Engineer: A tyrosine lies on a strand of the target, among acidic, amide and aliphatic side chains. The target is a DUF1735 domain-containing protein, or possibly one domain of it, and the binder is a nanobody.

The target sequence is: MKTWLYLPLLLLAVVFSSCTKNYNEVIPNKTIFYDVSTTTWKLDNQGVYYVQFDVPELDQNSSQLDGVVVSVARQQNGGYNLFELLPEVFNNEYYNVIHQAGTLLVELRGPNGTQAQKPTVNMRFKIVIIPANNAS

The starting nanobody is: QVQLVESGGGLVQPGGSLRLSCAASGSISSMRIMGWYRQAPGEQRESVASMKLTGSTNYADSVKGRFTISRDNAKNTVALQMNSLKPEDTAVYYCHASRQGNGKDYDYWGQGTQVTVSS

This is the structural model for those sequences.
């Protein structure tokens, strides 16, 4: 009778061990989309076209530690299916990405310091924030 | 909404110096461009100096080497150090900031501060 009572206690101990060690959360990468019409692009006084996004997901810690990958899809047949990684050269024009806490900027420059041409198609920007820890 | 307030204008002799300051009522860290414009009586407003978010600067040819723009995101201020001032620098100087967000353009202007360079 006494030995039969130890079986439930052993099973309970195993359950407690399982409950206490499984709370590691895998933090998924965050994907954020921004759709940009052709009229959104602003020309500055140095001949650079740009778009600027408010990105609250890119906070101070994320901006300093996380990976940021940006790609663009140009609208084809009413959809966004082909994504190209930035930075890129497209039709002899240079696309660059700049970010800081809360802000991401895409700049478009013409070759050899010439004025960029305004994009003629709608675009979808895909921003992926890749969580990282400081290993230094 | 960000409000911009200029200070530091005044009367100065040729060859003198002034430092203009622009205080913002909110964060300027997201402003893609901040800078200074000036307008003399009967003339169009012209860009004097600007600084992009990246720290890249641009100056009007007439002020290169004499004026220096600086930006302090922590204090939400933009300054224009004006050295070797000439009578032709006499104008109202305006602080300007520009950003874009969520498909909208935002442009902010101060009310201006008078700079007079005269004997």

Numbering runs sequentially along each chain, without an antibody scheme. How do they meet?

Analyst: Every structure and binding effect here is a computed prediction, and nothing is measured. That tyrosine, target Tyr50, lies against Arg32 of CDR1, which also forms salt bridges with target Asp44 and Glu107. CDR2 reaches target Asp44 and Gln46, while CDR3 meets target Thr40, Lys42, Gln52 and Asp54. Both chains have a Gln100. Each step mutates the parent sequence, the best design so far, and is compared with it.

Engineer: Verdict on L53G, in CDR2?

Analyst: Predicted neutral, so the parent sequence stays. Leu53 rests against target Gln100, whereas glycine makes no lasting contact, and binder Asn58 also leaves target Gln46. The leucine's contact appears dispensable.

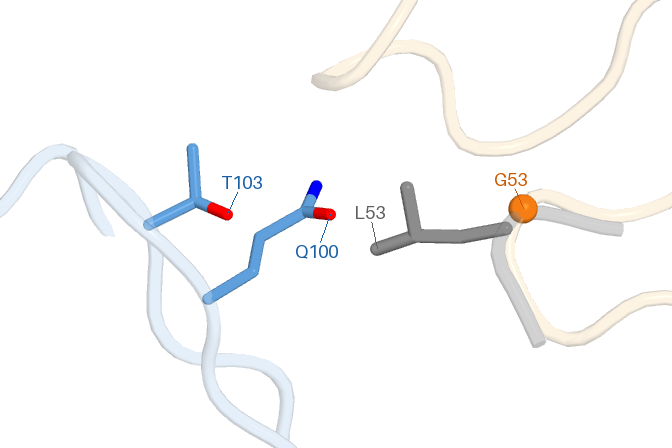
L53G beside target Gln100 and Thr103, with the old side chain gray, the new one orange and target residues blue. Here and below, any dashes link polar atoms that lie close in one sampled model; the text follows the consensus of the predictions, so the two can differ.

Engineer: Is the Q100H version, changed in CDR3, a better binder than the parent sequence?

Analyst: No, it is predicted to be far poorer. Binder Gln100 hydrogen-bonds to the backbone of target Thr40 and Gln52, and its own backbone bonds to Gln52. With histidine, no reliable binding arrangement emerges. A ring probably cannot reproduce the reach and bonding geometry of glutamine's amide.

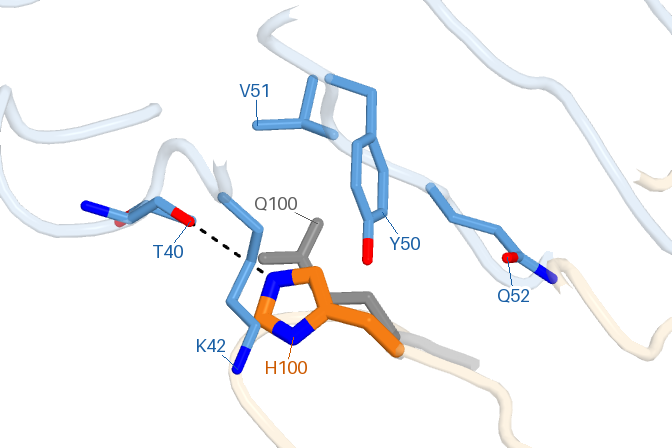
Q100H with target Thr40, Tyr50 and Gln52.

Engineer: Tell me what S30F, in CDR1, does to affinity.

Analyst: It lowers predicted affinity. Phenylalanine keeps the serine's backbone hydrogen bond to target Gln52 and adds contact with target Thr103. Those contacts don't explain the decline, but added bulk brings no benefit here.

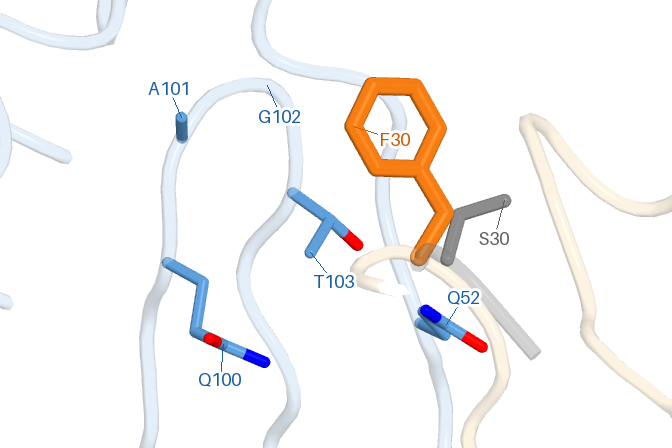
S30F near target Gln52, Gln100 and Thr103.

Engineer: Is the R32I/N58H variant a poorer binder?

Analyst: No, it is predicted to be equivalent, and is not kept. Ile32 still lies against target Tyr50 and Leu105 but gives up arginine's salt bridges. In CDR2, His58 only grazes target Asn45 and Gln46, where asparagine sat against Gln46. Binder Lys52 trades its hydrogen bond to target Gln46 for a salt bridge with target Glu107, which may compensate.

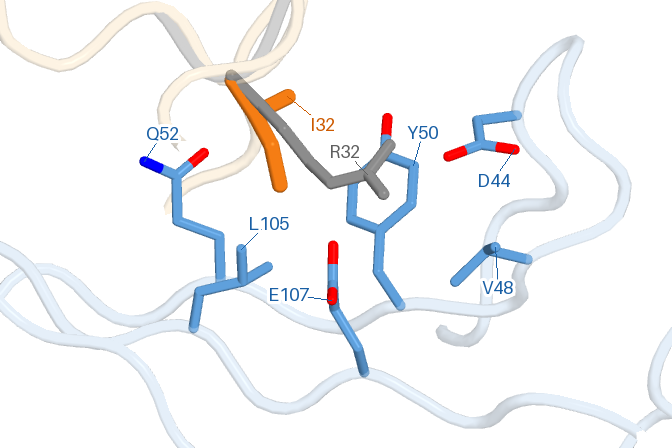
R32I among target Asp44, Tyr50, Leu105 and Glu107.

Engineer: By your best estimate, does L53M/T54S strengthen, weaken or preserve binding?

Analyst: It preserves binding, by this prediction, so the parent sequence stands. Met53 extends the leucine's contact from target Gln100 to Thr103, while Ser54 loses the threonine's contact with target Ile98. Either the changes cancel or this part of CDR2 matters little.

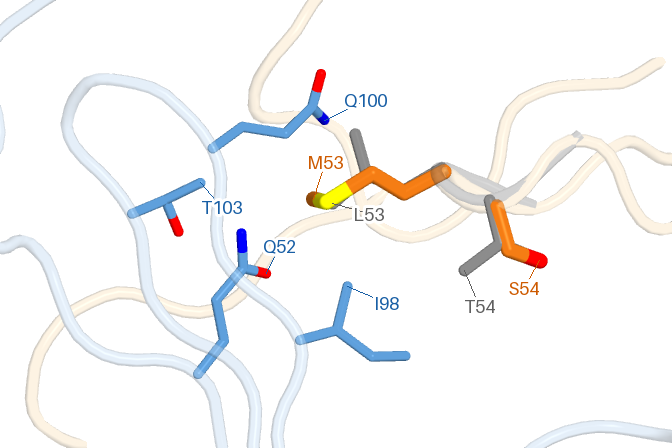
L53M/T54S with target Ile98, Gln100 and Thr103.

Engineer: Compared with the parent sequence, has I33E in CDR1 improved binding?

Analyst: Yes, predicted binding has improved, and I33E is carried forward. Isoleucine only brushes target Asp44. Glutamate hydrogen-bonds to target Gln46, and binder Ser47, in the framework, gains a hydrogen bond to target Asn45. Engaging this amide-rich loop seems to outweigh placing a negative charge near Asp44.

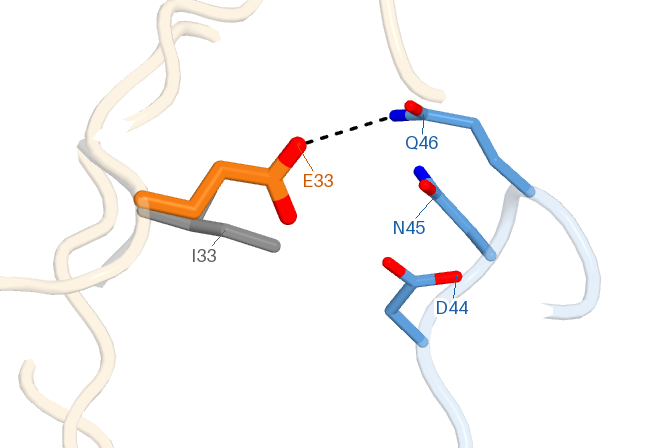
I33E beside target Asp44, Asn45 and Gln46.

Engineer: Verdict on S29L/D107H?

Analyst: Predicted detrimental. In CDR1, Leu29 keeps the backbone bond to target Gln100 and also leans against it. In CDR3, His107 loses the salt bridge that Asp107 makes with target Lys42 in the current parent sequence, though binder Asp105 takes it over. The bonds from binder Glu33 and Ser47 to the target loop also vanish. That may be the cost, but neither mutation can be singled out.

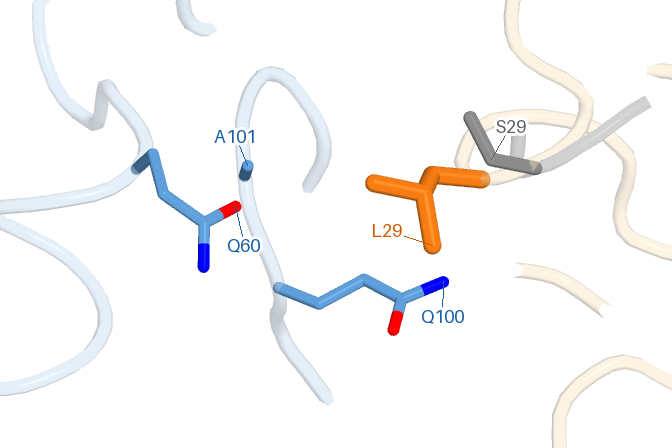
S29L near target Gln100 and Ala101.

Engineer: Is the E33L/S50T version a better binder?

Analyst: No, it is modelled as poorer. Leu33 makes no lasting contact where glutamate bonded to target Gln46, and binder Ser47 releases target Asn45. In CDR2, position 50 merely shifts a glancing contact from Gln46 to Asn45, and binder Ser30 picks up target Thr103. Losing the hydrogen bonds to the loop is the likely cause, although the mutations come together.

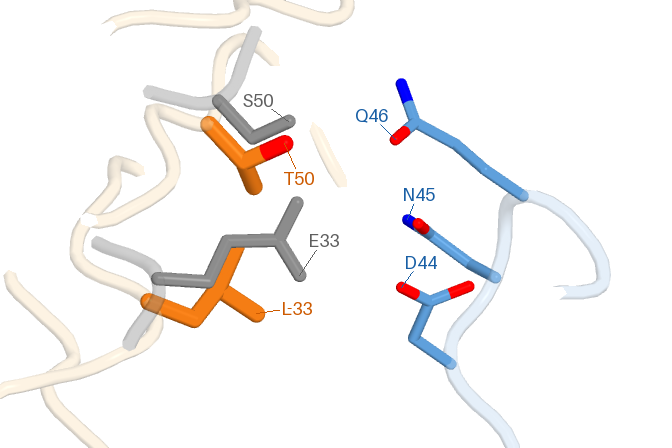
E33L/S50T with target Asp44, Asn45 and Gln46.

Engineer: What does S29K/D105Q do to affinity?

Analyst: It raises predicted affinity, and both mutations join the parent sequence. Lys29 keeps the backbone bond to target Gln100 and adds side-chain contact. In CDR3, Gln105 stays against target Lys42 and adds a hydrogen bond to target Tyr50, plausibly through its longer reach. Binder Leu53 moves from target Gln100 to Leu105, and binder Asp107 loses its bridge to Lys42. The credit belongs to the pair.

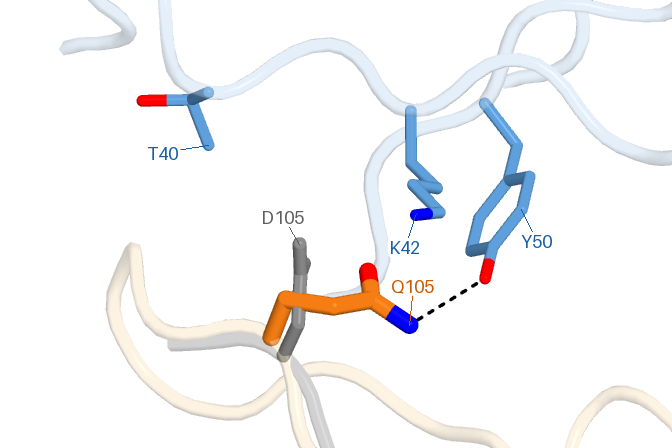
D105Q with target Thr40, Lys42 and Tyr50.

Engineer: Is the K29L/Q100N variant a poorer binder?

Analyst: Yes, far poorer by prediction. In the parent sequence, Lys29 holds target Gln100, while binder Gln100 bonds to target Thr40 and Gln52 and lies against Tyr50. The variant has no dependable placement, so its contacts cannot be read. Given the histidine result, I suspect the loss of glutamine, but this step cannot isolate it.

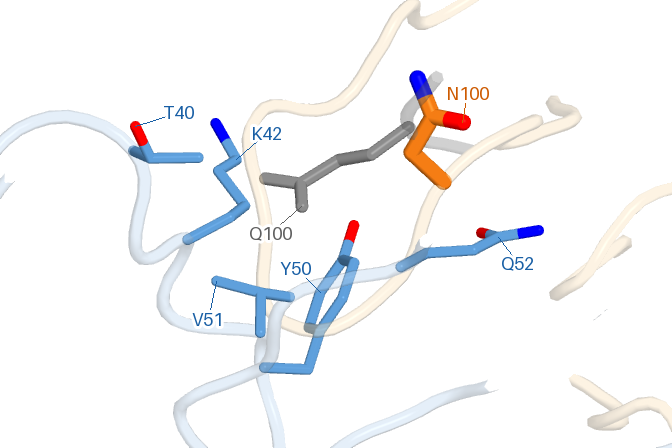
Q100N, with the variant overlaid on the earlier design's pose, near target Thr40, Tyr50 and Gln52.

Engineer: Would you estimate that N102R, in CDR3, strengthens, weakens or preserves binding?

Analyst: It weakens binding greatly, by this prediction. Asn102 only skims target Asp54. Arginine might seem a natural partner for that acid, yet the complex can no longer be placed with confidence. The old contact doesn't explain this; the mutation may disturb the loop carrying binder Gln100.

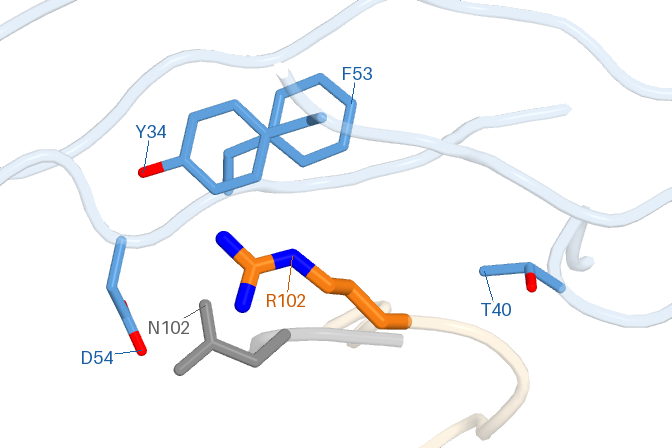
N102R, with the variant overlaid on the earlier design's pose, near target Tyr34, Phe53 and Asp54.

Engineer: Has R32Y improved binding over the parent sequence?

Analyst: Yes, modelled binding has improved, and R32Y is kept. Tyrosine replaces arginine's salt bridges with hydrogen bonds to the same target acids, Asp44 and Glu107, and lies against both as well as Tyr50 and Leu105. A ring tipped with a hydroxyl seems to suit this partly hydrophobic, partly acidic patch. Binder Glu33 now bonds to the backbone of target Asn45 instead of to Gln46, binder Lys52 rests against Gln46 without bonding, and binder Ser47 lets go of Asn45.

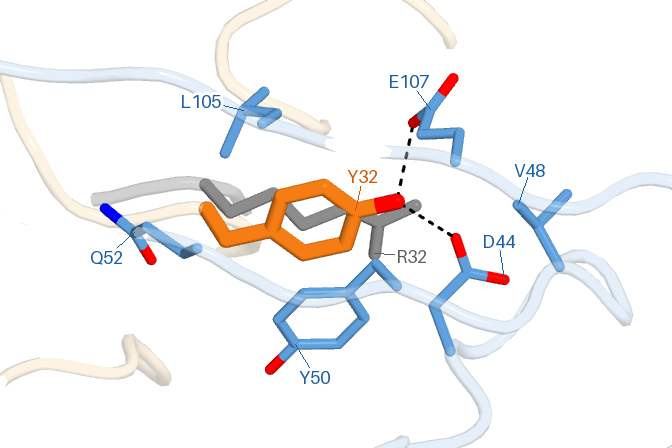
R32Y among target Asp44, Tyr50, Leu105 and Glu107.

Engineer: Verdict on Y32S/T57N?

Analyst: Strongly detrimental, as predicted, with no trustworthy binding arrangement. Serine keeps a hydroxyl but is probably too short to cover target Tyr50 and Leu105 or reach the acids as tyrosine does. Thr57 in CDR2, whose backbone bonds to target Gln46, changes too, so it may share the blame.

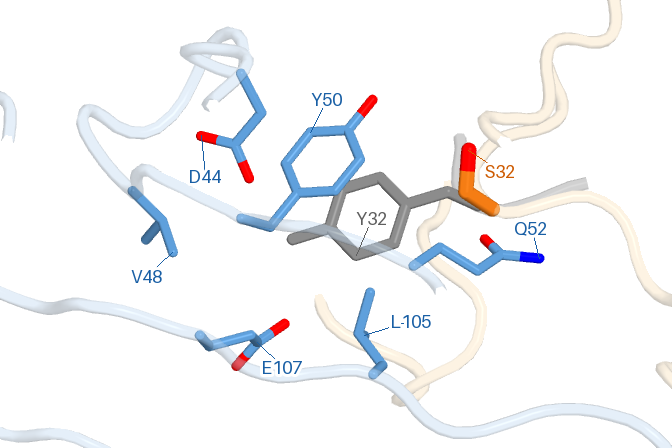
Y32S with target Asp44, Tyr50, Leu105 and Glu107.

Engineer: Is the Y32W/S56N version a better binder?

Analyst: No, it is predicted to be much poorer. Trp32 keeps the bond to target Asp44 and the contacts with Tyr50 and Leu105, and reaches Ile98, but loses Glu107. In CDR2, Asn56 retains the backbone bond to target Gln46 but not the serine's side-chain bond. Binder Leu53 also slips from target Leu105 back to Gln100. Either mutation could be responsible, since each removes a bonding hydroxyl.

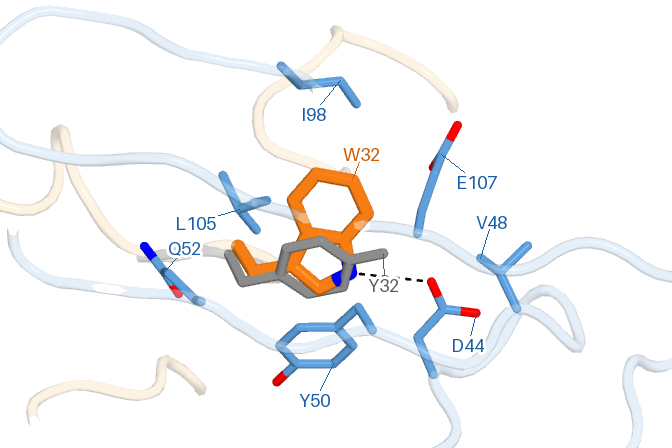
Y32W with target Asp44, Tyr50, Ile98, Leu105 and Glu107.

Engineer: Tell me what E33R does to affinity.

Analyst: It lowers predicted affinity sharply, despite removing the like charge beside target Asp44. Arginine still touches and bonds to target Asn45, but glutamate's bond to that residue's backbone is gone, and no salt bridge forms. CDR2 contacts shift: Ser50 and Thr54 gain target Asn45 and Ile98, while Lys52 and Ser56 lose contacts with target Gln46, and Leu53 leaves target Leu105. Glutamate may help hold CDR2 in register.

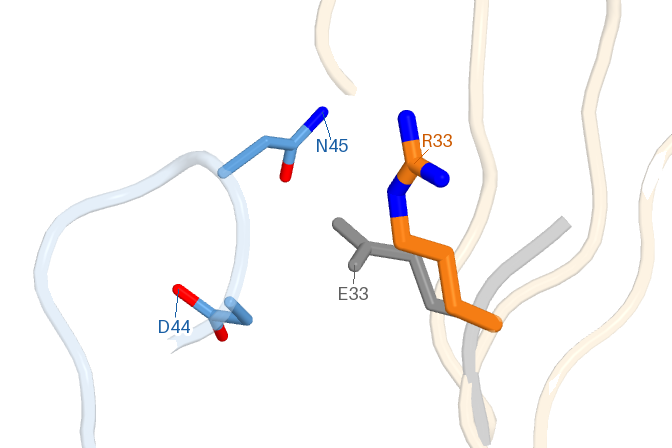
E33R beside target Asp44 and Asn45.

Engineer: Is the E33L/N58Y variant a poorer binder?

Analyst: Yes, it is modelled as far poorer. Glu33 and Asn58 each bond to the backbone of target Asn45, whereas Leu33 hardly reaches that residue and Tyr58 only rests against it. Binder Lys52, Ser56 and Thr57 all lose contacts with target Gln46. New CDR2 contacts with target Asn45, Ile98 and Gln100 apparently cannot replace that polar network.

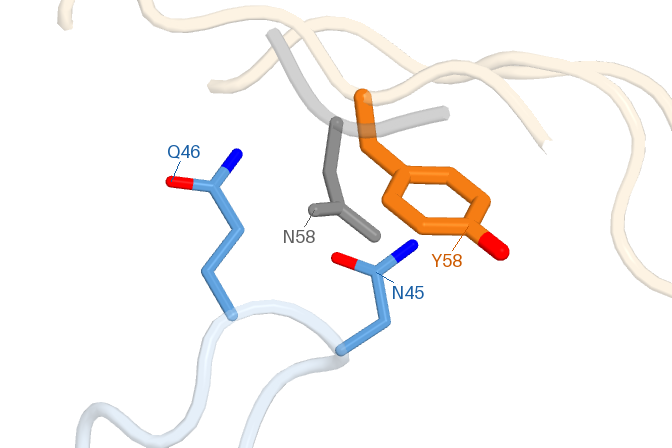
N58Y with target Asn45 and Gln46.

Engineer: What is your estimate for Q100N alone: stronger, weaker or preserved binding?

Analyst: Weaker, by this prediction. Asparagine keeps the bond to the backbone of target Thr40 and the contact with Tyr50, but loses glutamine's hold on target Gln52. Binder Ser56 also drops its backbone bond to target Gln46. Shorter by a methylene, the side chain seems unable to span Thr40 and Gln52.

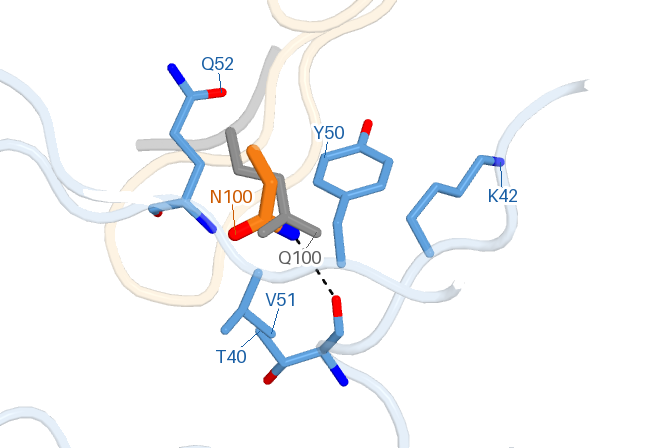
Q100N with target Thr40, Tyr50 and Gln52.

Engineer: Which design is best overall?

Analyst: The one carrying S29K/R32Y/I33E/D105Q. It is predicted to bind far better than the start, with a confidently modelled interface.

Its sequence is: QVQLVESGGGLVQPGGSLRLSCAASGSIKSMYEMGWYRQAPGEQRESVASMKLTGSTNYADSVKGRFTISRDNAKNTVALQMNSLKPEDTAVYYCHASRQGNGKQYDYWGQGTQVTVSS

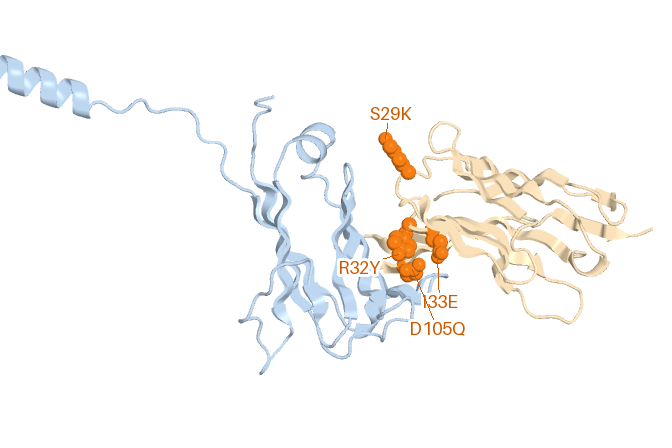
The whole final complex, with the target pale blue, the binder pale orange and side chains that differ from the start as orange spheres.

Engineer: What does this target want from a binder?

Analyst: The predictions favor glutamine at binder position 100, spanning the backbone of target Thr40 and Gln52, and tyrosine at 32, covering target Tyr50 and Leu105 while bonding to Asp44 and Glu107. They favor glutamate at 33 against the target's Asn45–Gln46 loop, supported by small polar residues at 56 to 58. Lys29 and Gln105 are favored as a pair. Binder Lys52 and Arg99 supply salt bridges to the target's acids, though neither is mutated here, and positions 53 and 54 look tolerant.

The predictions argue against histidine or asparagine at 100, phenylalanine at 30, and arginine at 33 or 102. Leucine at 33 and serine or tryptophan at 32 also fare poorly, though only alongside other mutations. On this acidic surface, well-placed hydrogen bonds appear to count for more than extra positive charge or bulk.